Side-chain swaps in a minibinder against a nuclear transport factor 2 family protein

The target was a nuclear transport factor 2 family protein from a Chloroflexota bacterium.

Target sequence: MSVDDRLAILDRIARYSYAWDGRDSDAYAALFTEDGVFEVYTGGDEPVIHNEGRAAIHAWARSIHTGEDPGLRRHPPGEQTRHNQSGTIFDELGGDHARTRSMLLSARQGPDDAIPVPSTTGVYSDEWRRTPEGWRIARRTLRMDIPRAR

Starting binder sequence: VNAVLDLLRQVALSFRDPIAERMIDLYIDFLREKERENGGEKVPYLAVRRYYEDFVEAMRERFRDLSEEERERRLRALERVLNRQIDNLENV

Backbone model:
Amino acid sequence: MSVDDRLAILDRIARYSYAWDGRDSDAYAALFTEDGVFEVYTGGDEPVIHNEGRAAIHAWARSIHTGEDPGLRRHPPGEQTRHNQSGTIFDELGGDHARTRSMLLSARQGPDDAIPVPSTTGVYSDEWRRTPEGWRIARRTLRMDIPRAR
Amino acid sequence: VNAVLDLLRQVALSFRDPIAERMIDLYIDFLREKERENGGEKVPYLAVRRYYEDFVEAMRERFRDLSEEERERRLRALERVLNRQIDNLENV
Repeated sequence: MSVDDRLAILDRIARYSYAWDGRDSDAYAALFTEDGVFEVYTGGDEPVIHNEGRAAIHAWARSIHTGEDPGLRRHPPGEQTRHNQSGTIFDELGGDHARTRSMLLSARQGPDDAIPVPSTTGVYSDEWRRTPEGWRIARRTLRMDIPRAR
Repeated sequence: VNAVLDLLRQVALSFRDPIAERMIDLYIDFLREKERENGGEKVPYLAVRRYYEDFVEAMRERFRDLSEEERERRLRALERVLNRQIDNLENV
């Protein structure tokens, strides 16, 4: 297992945030394998978001970045988000696959915000695959820290 | 279990606002009716606000005895919950 493989994966993790926060849905979707999965859990047994395949991930990201989906608020003009990922550990690293965990603290700041507003905390659990084009995300699962009501 | 509706209720509870809690219960009932009208197909997370204007129209009769200010207060409490859920789902 090489240092170059670890650095390549860390670069891809960082590119996730720059692609999303820069509203580059093409670059965002390209981080995933063709059969990649993106999903989000909030403490239950079912995901609140489950996108299978790069095409579905791309369409979803594009709909948010462009504001075309009336069910999801788009980024208003002047709003900037930051998906801060940190504390990445390699649970597995093989020749053609890897597993990582990274912490997420996201924030946003719009034209009416004097200071950044925290939005989401959670943990990404990632499965990686080496492809002919390099390392790509085969599955990204976000578990958000939203407390369950009792 | 519909994870989207469960999250919507959890977000409403986090505001600790009885108006928001009551409004989200009415809205969830409305979304479940939309599921029944569509043959049981679950409302996807992308549809959370899609039916908001239909809900506002459907609530005119129920809220006819309230002042304009009280109706607006209730709808703002609901909209705050929906906007927070949208924030949660966009910052992933």

All structures and binding outcomes reported here were computed rather than measured.

(1) The first candidate carried L7F in helix 1 of the binder, where Leu7 had rested against target Thr42, Val48 and Ile146. Predicted affinity increased sharply, and this became the running best. Phe7 kept Thr42 and Ile146 and traded Val48 for Met144, while binder Asn88 and Asn91 gained hydrogen bonds to target Ser119 and Ser106, respectively. The larger ring probably filled this mostly nonpolar patch better.

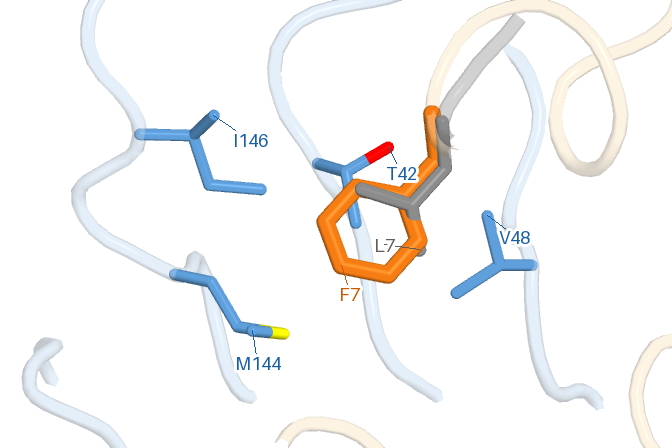
L7F, with the old side chain in gray, the new one in orange, and target Thr42, Val48, Met144 and Ile146 in blue. Only one of the repeated predictions is pictured each time, with dashes for its possible hydrogen bonds; the description keeps to bonds found in a majority of the models.

(2) E21R/K42A altered Glu21 in helix 2, which had no lasting target contact, and loop residue Lys42, which formed a salt bridge with target Glu46. The modelled interaction got weaker. Neither new residue engaged the target steadily. Loss of the salt bridge was a plausible cause, although the swaps were not tested separately.

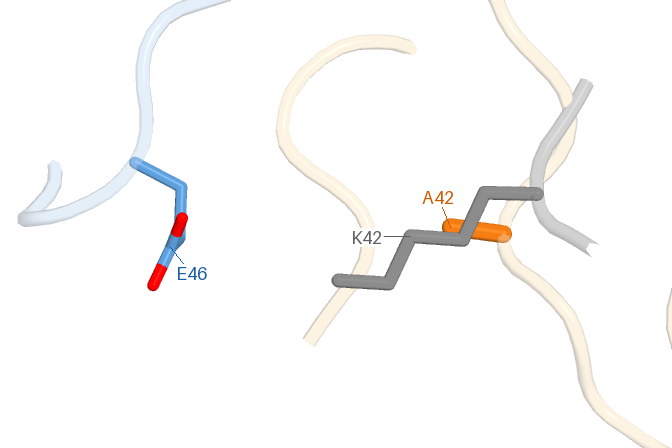
K42A, shown with target Glu46.

(3) N83L replaced a helix 4 asparagine that only grazed target Arg73. The swap was predicted to be beneficial and joined L7F in the running best. Leu83 lay against target Leu72 and Arg74, suggesting that a nonpolar side chain better matched the hydrocarbon portions of this loop.

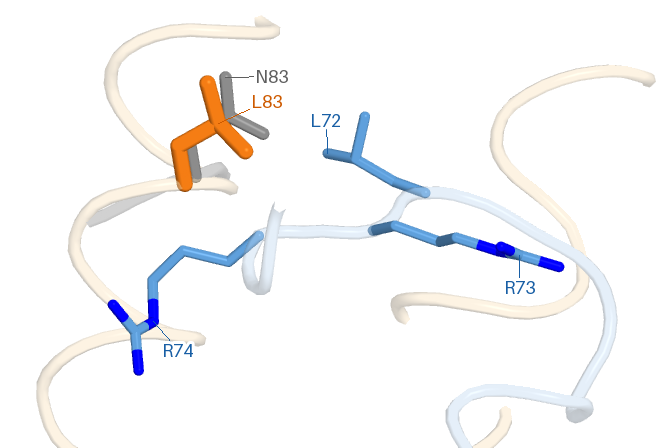
N83L beside target Leu72, Arg73 and Arg74.

(4) A3I/L83Q changed that same leucine together with Ala3 of helix 1, which touched target Glu46 and Val48. Predicted affinity decreased steeply. Ile3 retained only Val48, and Gln83 exchanged the leucine's packing for a hydrogen bond to the backbone of target Arg74. Either swap could have been responsible.

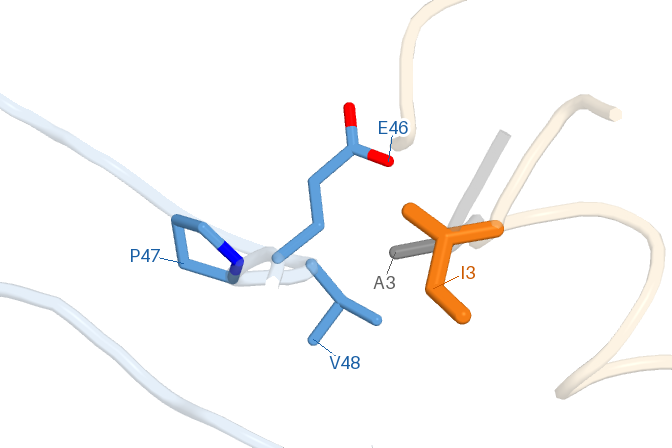
The A3I swap of this pair, with target Glu46, Pro47 and Val48.

(5) A3I was next applied alone, again replacing the alanine beside target Glu46 and Val48. It was predicted to be strongly deleterious. Ile3 touched both residues, so the contacts offered no explanation, though the branched side chain may have been too bulky. Because A3I sufficed for a large loss, the effect of L83Q remained unresolved.

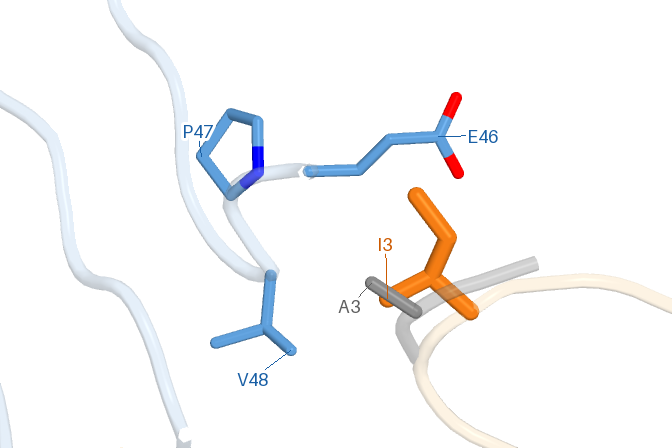
A3I alone, with target Glu46, Pro47 and Val48.

(6) Y52I removed a helix 3 aromatic ring that leaned on target Leu72. The modelled interaction became much weaker. Ile52 made no stable target contact, and binder Glu79, Leu82 and Leu83 also lost Leu72. The tyrosine may have helped hold this target leucine between helices 3 and 4.

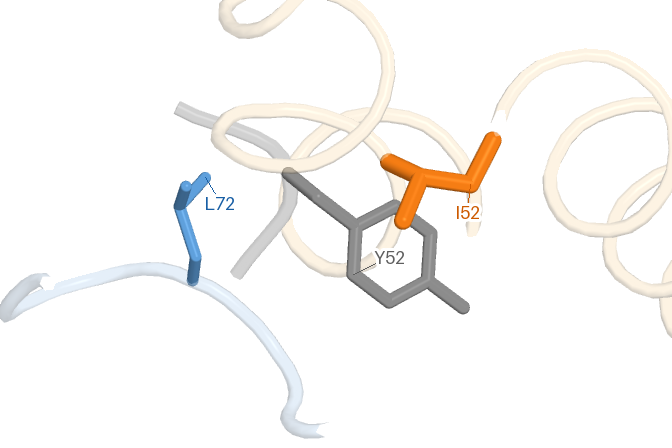
Y52I and target Leu72.

(7) In helix 4, L89R replaced a leucine nestled against target Val48, Ile49 and Met144. A large decrease in predicted affinity followed. Arg89 could not be placed reliably, leaving its contacts unknown, but a charge was probably ill suited to those hydrophobic neighbours.

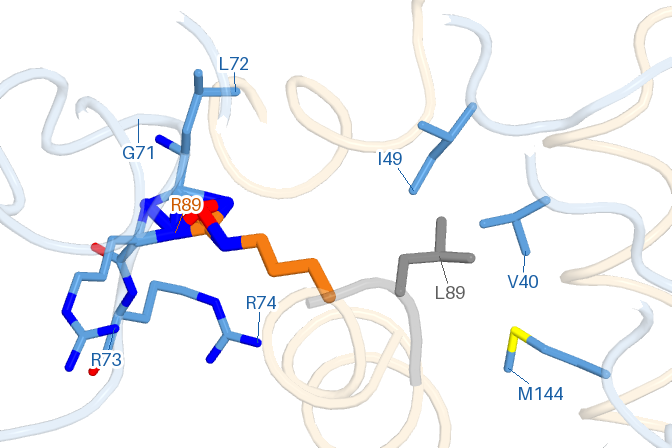
L89R, with target Val40, Ile49, Met144 and the loop from Gly71 to Arg74.

(8) E79I exchanged a helix 4 glutamate that contacted target Leu72. The swap was predicted to be roughly neutral and was not kept. Ile79 also touched Leu72, which suggested that this contact did not require an acidic side chain.

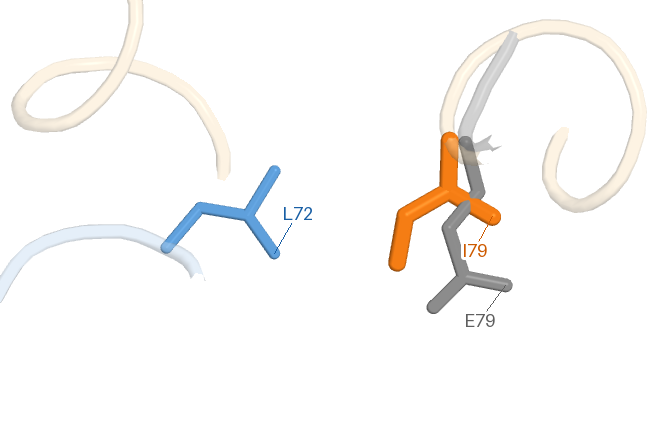
E79I next to target Leu72.

(9) Y52N put a small polar residue in place of the binder tyrosine adjoining target Leu72. Predicted affinity fell far below that of the running best. Asn52 still reached Leu72, although binder Asn88 lost target Met144. Taken with Y52I, this implied that the broad aromatic surface mattered more than contact alone.

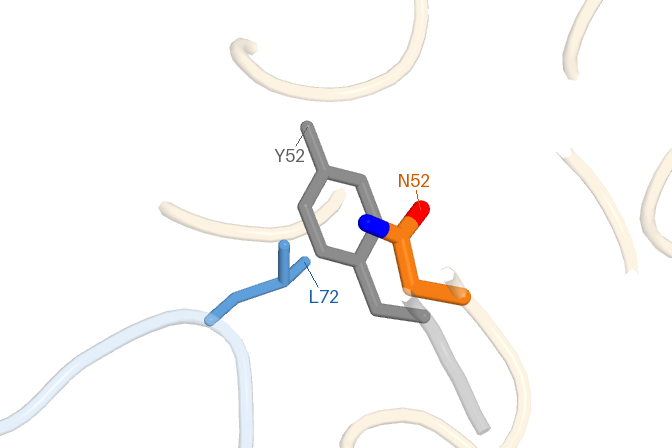
Y52N, shown with target Leu72.

(10) V4F/R49L changed Val4 in helix 1, which sat against target Val48, and Arg49 in helix 3, which hydrogen-bonded to the backbone of target Leu72 through both its main chain and its side chain. The pair was predicted to be highly deleterious. Phe4 merely brushed Val48, and Leu49 lost both bonds and only skimmed target Gly71. A looser hold on the target loop may have contributed, but neither swap was isolated.

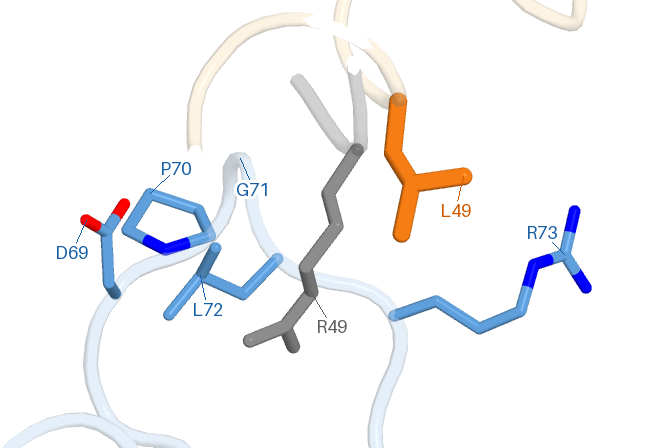
R49L and the target loop from Asp69 to Arg73.

(11) E90L/N91T lay near the binder's C terminus. Glu90 had touched target Ile64 and hydrogen-bonded to His75, while Asn91 contacted target Ser119 and made backbone hydrogen bonds to His83 and Ser106. The modelled interaction weakened greatly. Leu90 spread onto target Arg73, Arg74 and His75, and Thr91 added hydrogen bonds to Ser106, Ser119 and Thr120. However, the His75 bond disappeared, and binder Tyr52, Glu79 and Leu82 parted from target Leu72. These losses, attributable to neither swap individually, may have outweighed the gains.

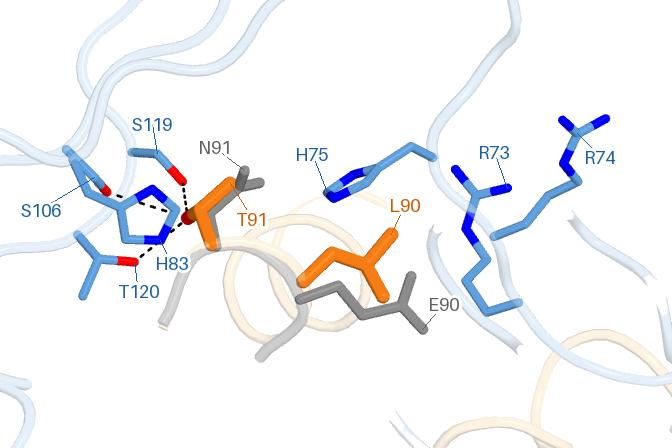
E90L/N91T among target Arg73, Arg74, His75, His83, Ser106, Ser119 and Thr120.

(12) Y45I replaced a helix 3 tyrosine in marginal contact with target Val48 and Trp60. Predicted affinity decreased substantially. Ile45 packed against Trp60, but binder Glu79, Leu82 and Leu83 lost target Leu72. Substituting a branched side chain for a flat ring may have shifted how the helices met the target loop.

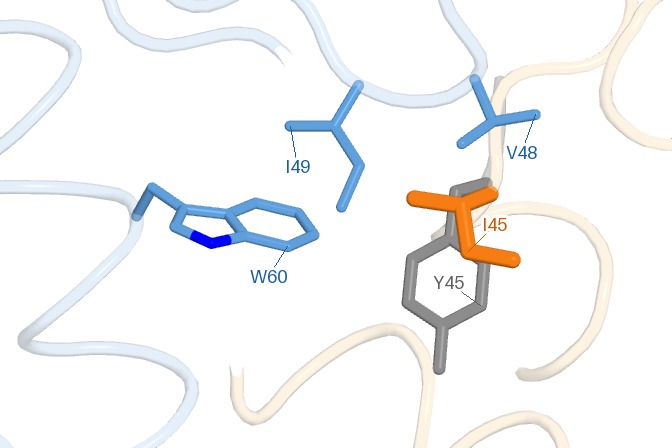
Y45I near target Val48, Ile49 and Trp60.

(13) L46N/Y52I combined two swaps in helix 3, where Leu46 touched target Trp60 and Tyr52 touched Leu72. The result was a far weaker modelled interaction. Asn46 hydrogen-bonded to target Asp69 and met Gly71 and Leu72, but binder positions 52, 79, 82 and 83 all lost Leu72, as with Y52I alone. The new contacts apparently could not make up for the missing ring.

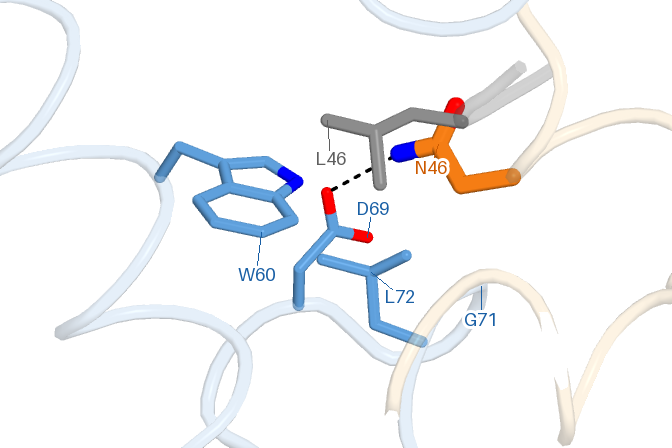
L46N, with target Trp60, Asp69, Gly71 and Leu72.

(14) Y45H/E79R revisited Tyr45, which lightly touched target Val48 and Trp60, and Glu79, which bordered target Leu72. Predicted affinity increased, and both swaps entered the running best. His45 packed against target Ile49 and hydrogen-bonded to Trp60. Arg79 stayed on Leu72, and binder Arg49 gained packing there. The compact polar ring may have suited the site, although the benefit could have come from either swap.

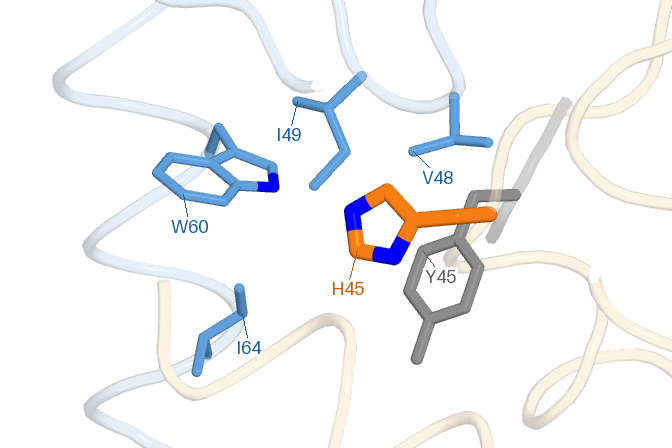
Y45H among target Val48, Ile49, Trp60 and Ile64.

(15) L82K introduced a charge in helix 4, where Leu82 abutted target Leu72. It was predicted to be severely deleterious. Lys82 had no persistent target contact, binder Tyr52 and Arg79 lost Leu72, and Arg49 lost its main-chain hydrogen bond to that residue. The lysine probably disrupted the hydrophobic cluster holding the target loop.

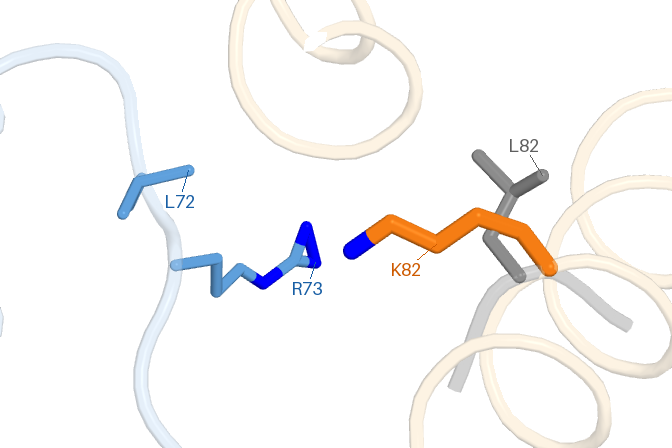
L82K, shown with target Leu72 and Arg73.

The best design overall was candidate 14, which carried L7F/Y45H/E79R/N83L and had much higher predicted affinity than the starting binder.

Final binder sequence: VNAVLDFLRQVALSFRDPIAERMIDLYIDFLREKERENGGEKVPHLAVRRYYEDFVEAMRERFRDLSEEERERRLRALRRVLLRQIDNLENV

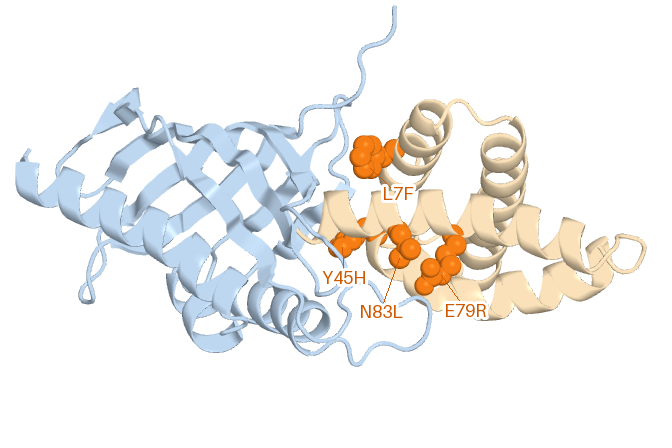
The final complex, with the target in pale blue, the binder in pale orange, and side chains that differ from the start as orange spheres.

Overall, the predictions favored a binder that enclosed target Leu72 with an aromatic residue at position 52 and nonpolar residues at 82, 83 and 86, supported by a backbone hydrogen bond from Arg49. Position 79 was more permissive. Along the target's strands and adjoining loops, they favored a small residue at 3, phenylalanine over leucine at 7, and a hydrophobic residue at 89. A ring capable of hydrogen bonding appeared to suit position 45, beside target Trp60.

The final model also relied on positions that were never varied alone. Binder Arg50 formed a salt bridge with target Asp69, Asp87 paired with target Arg74 and Arg108, and Glu90 and Asn91 supplied hydrogen bonds. The terminal Val92 sat among target Phe38, Val40, Trp60 and Leu142, its backbone bonded to Tyr16, His83 and Tyr124. The predictions argued against isoleucine at binder positions 3 or 45, removal of the ring at 52, positive charge at 82 or 89, and new contacts gained at the expense of the packing around target Leu72.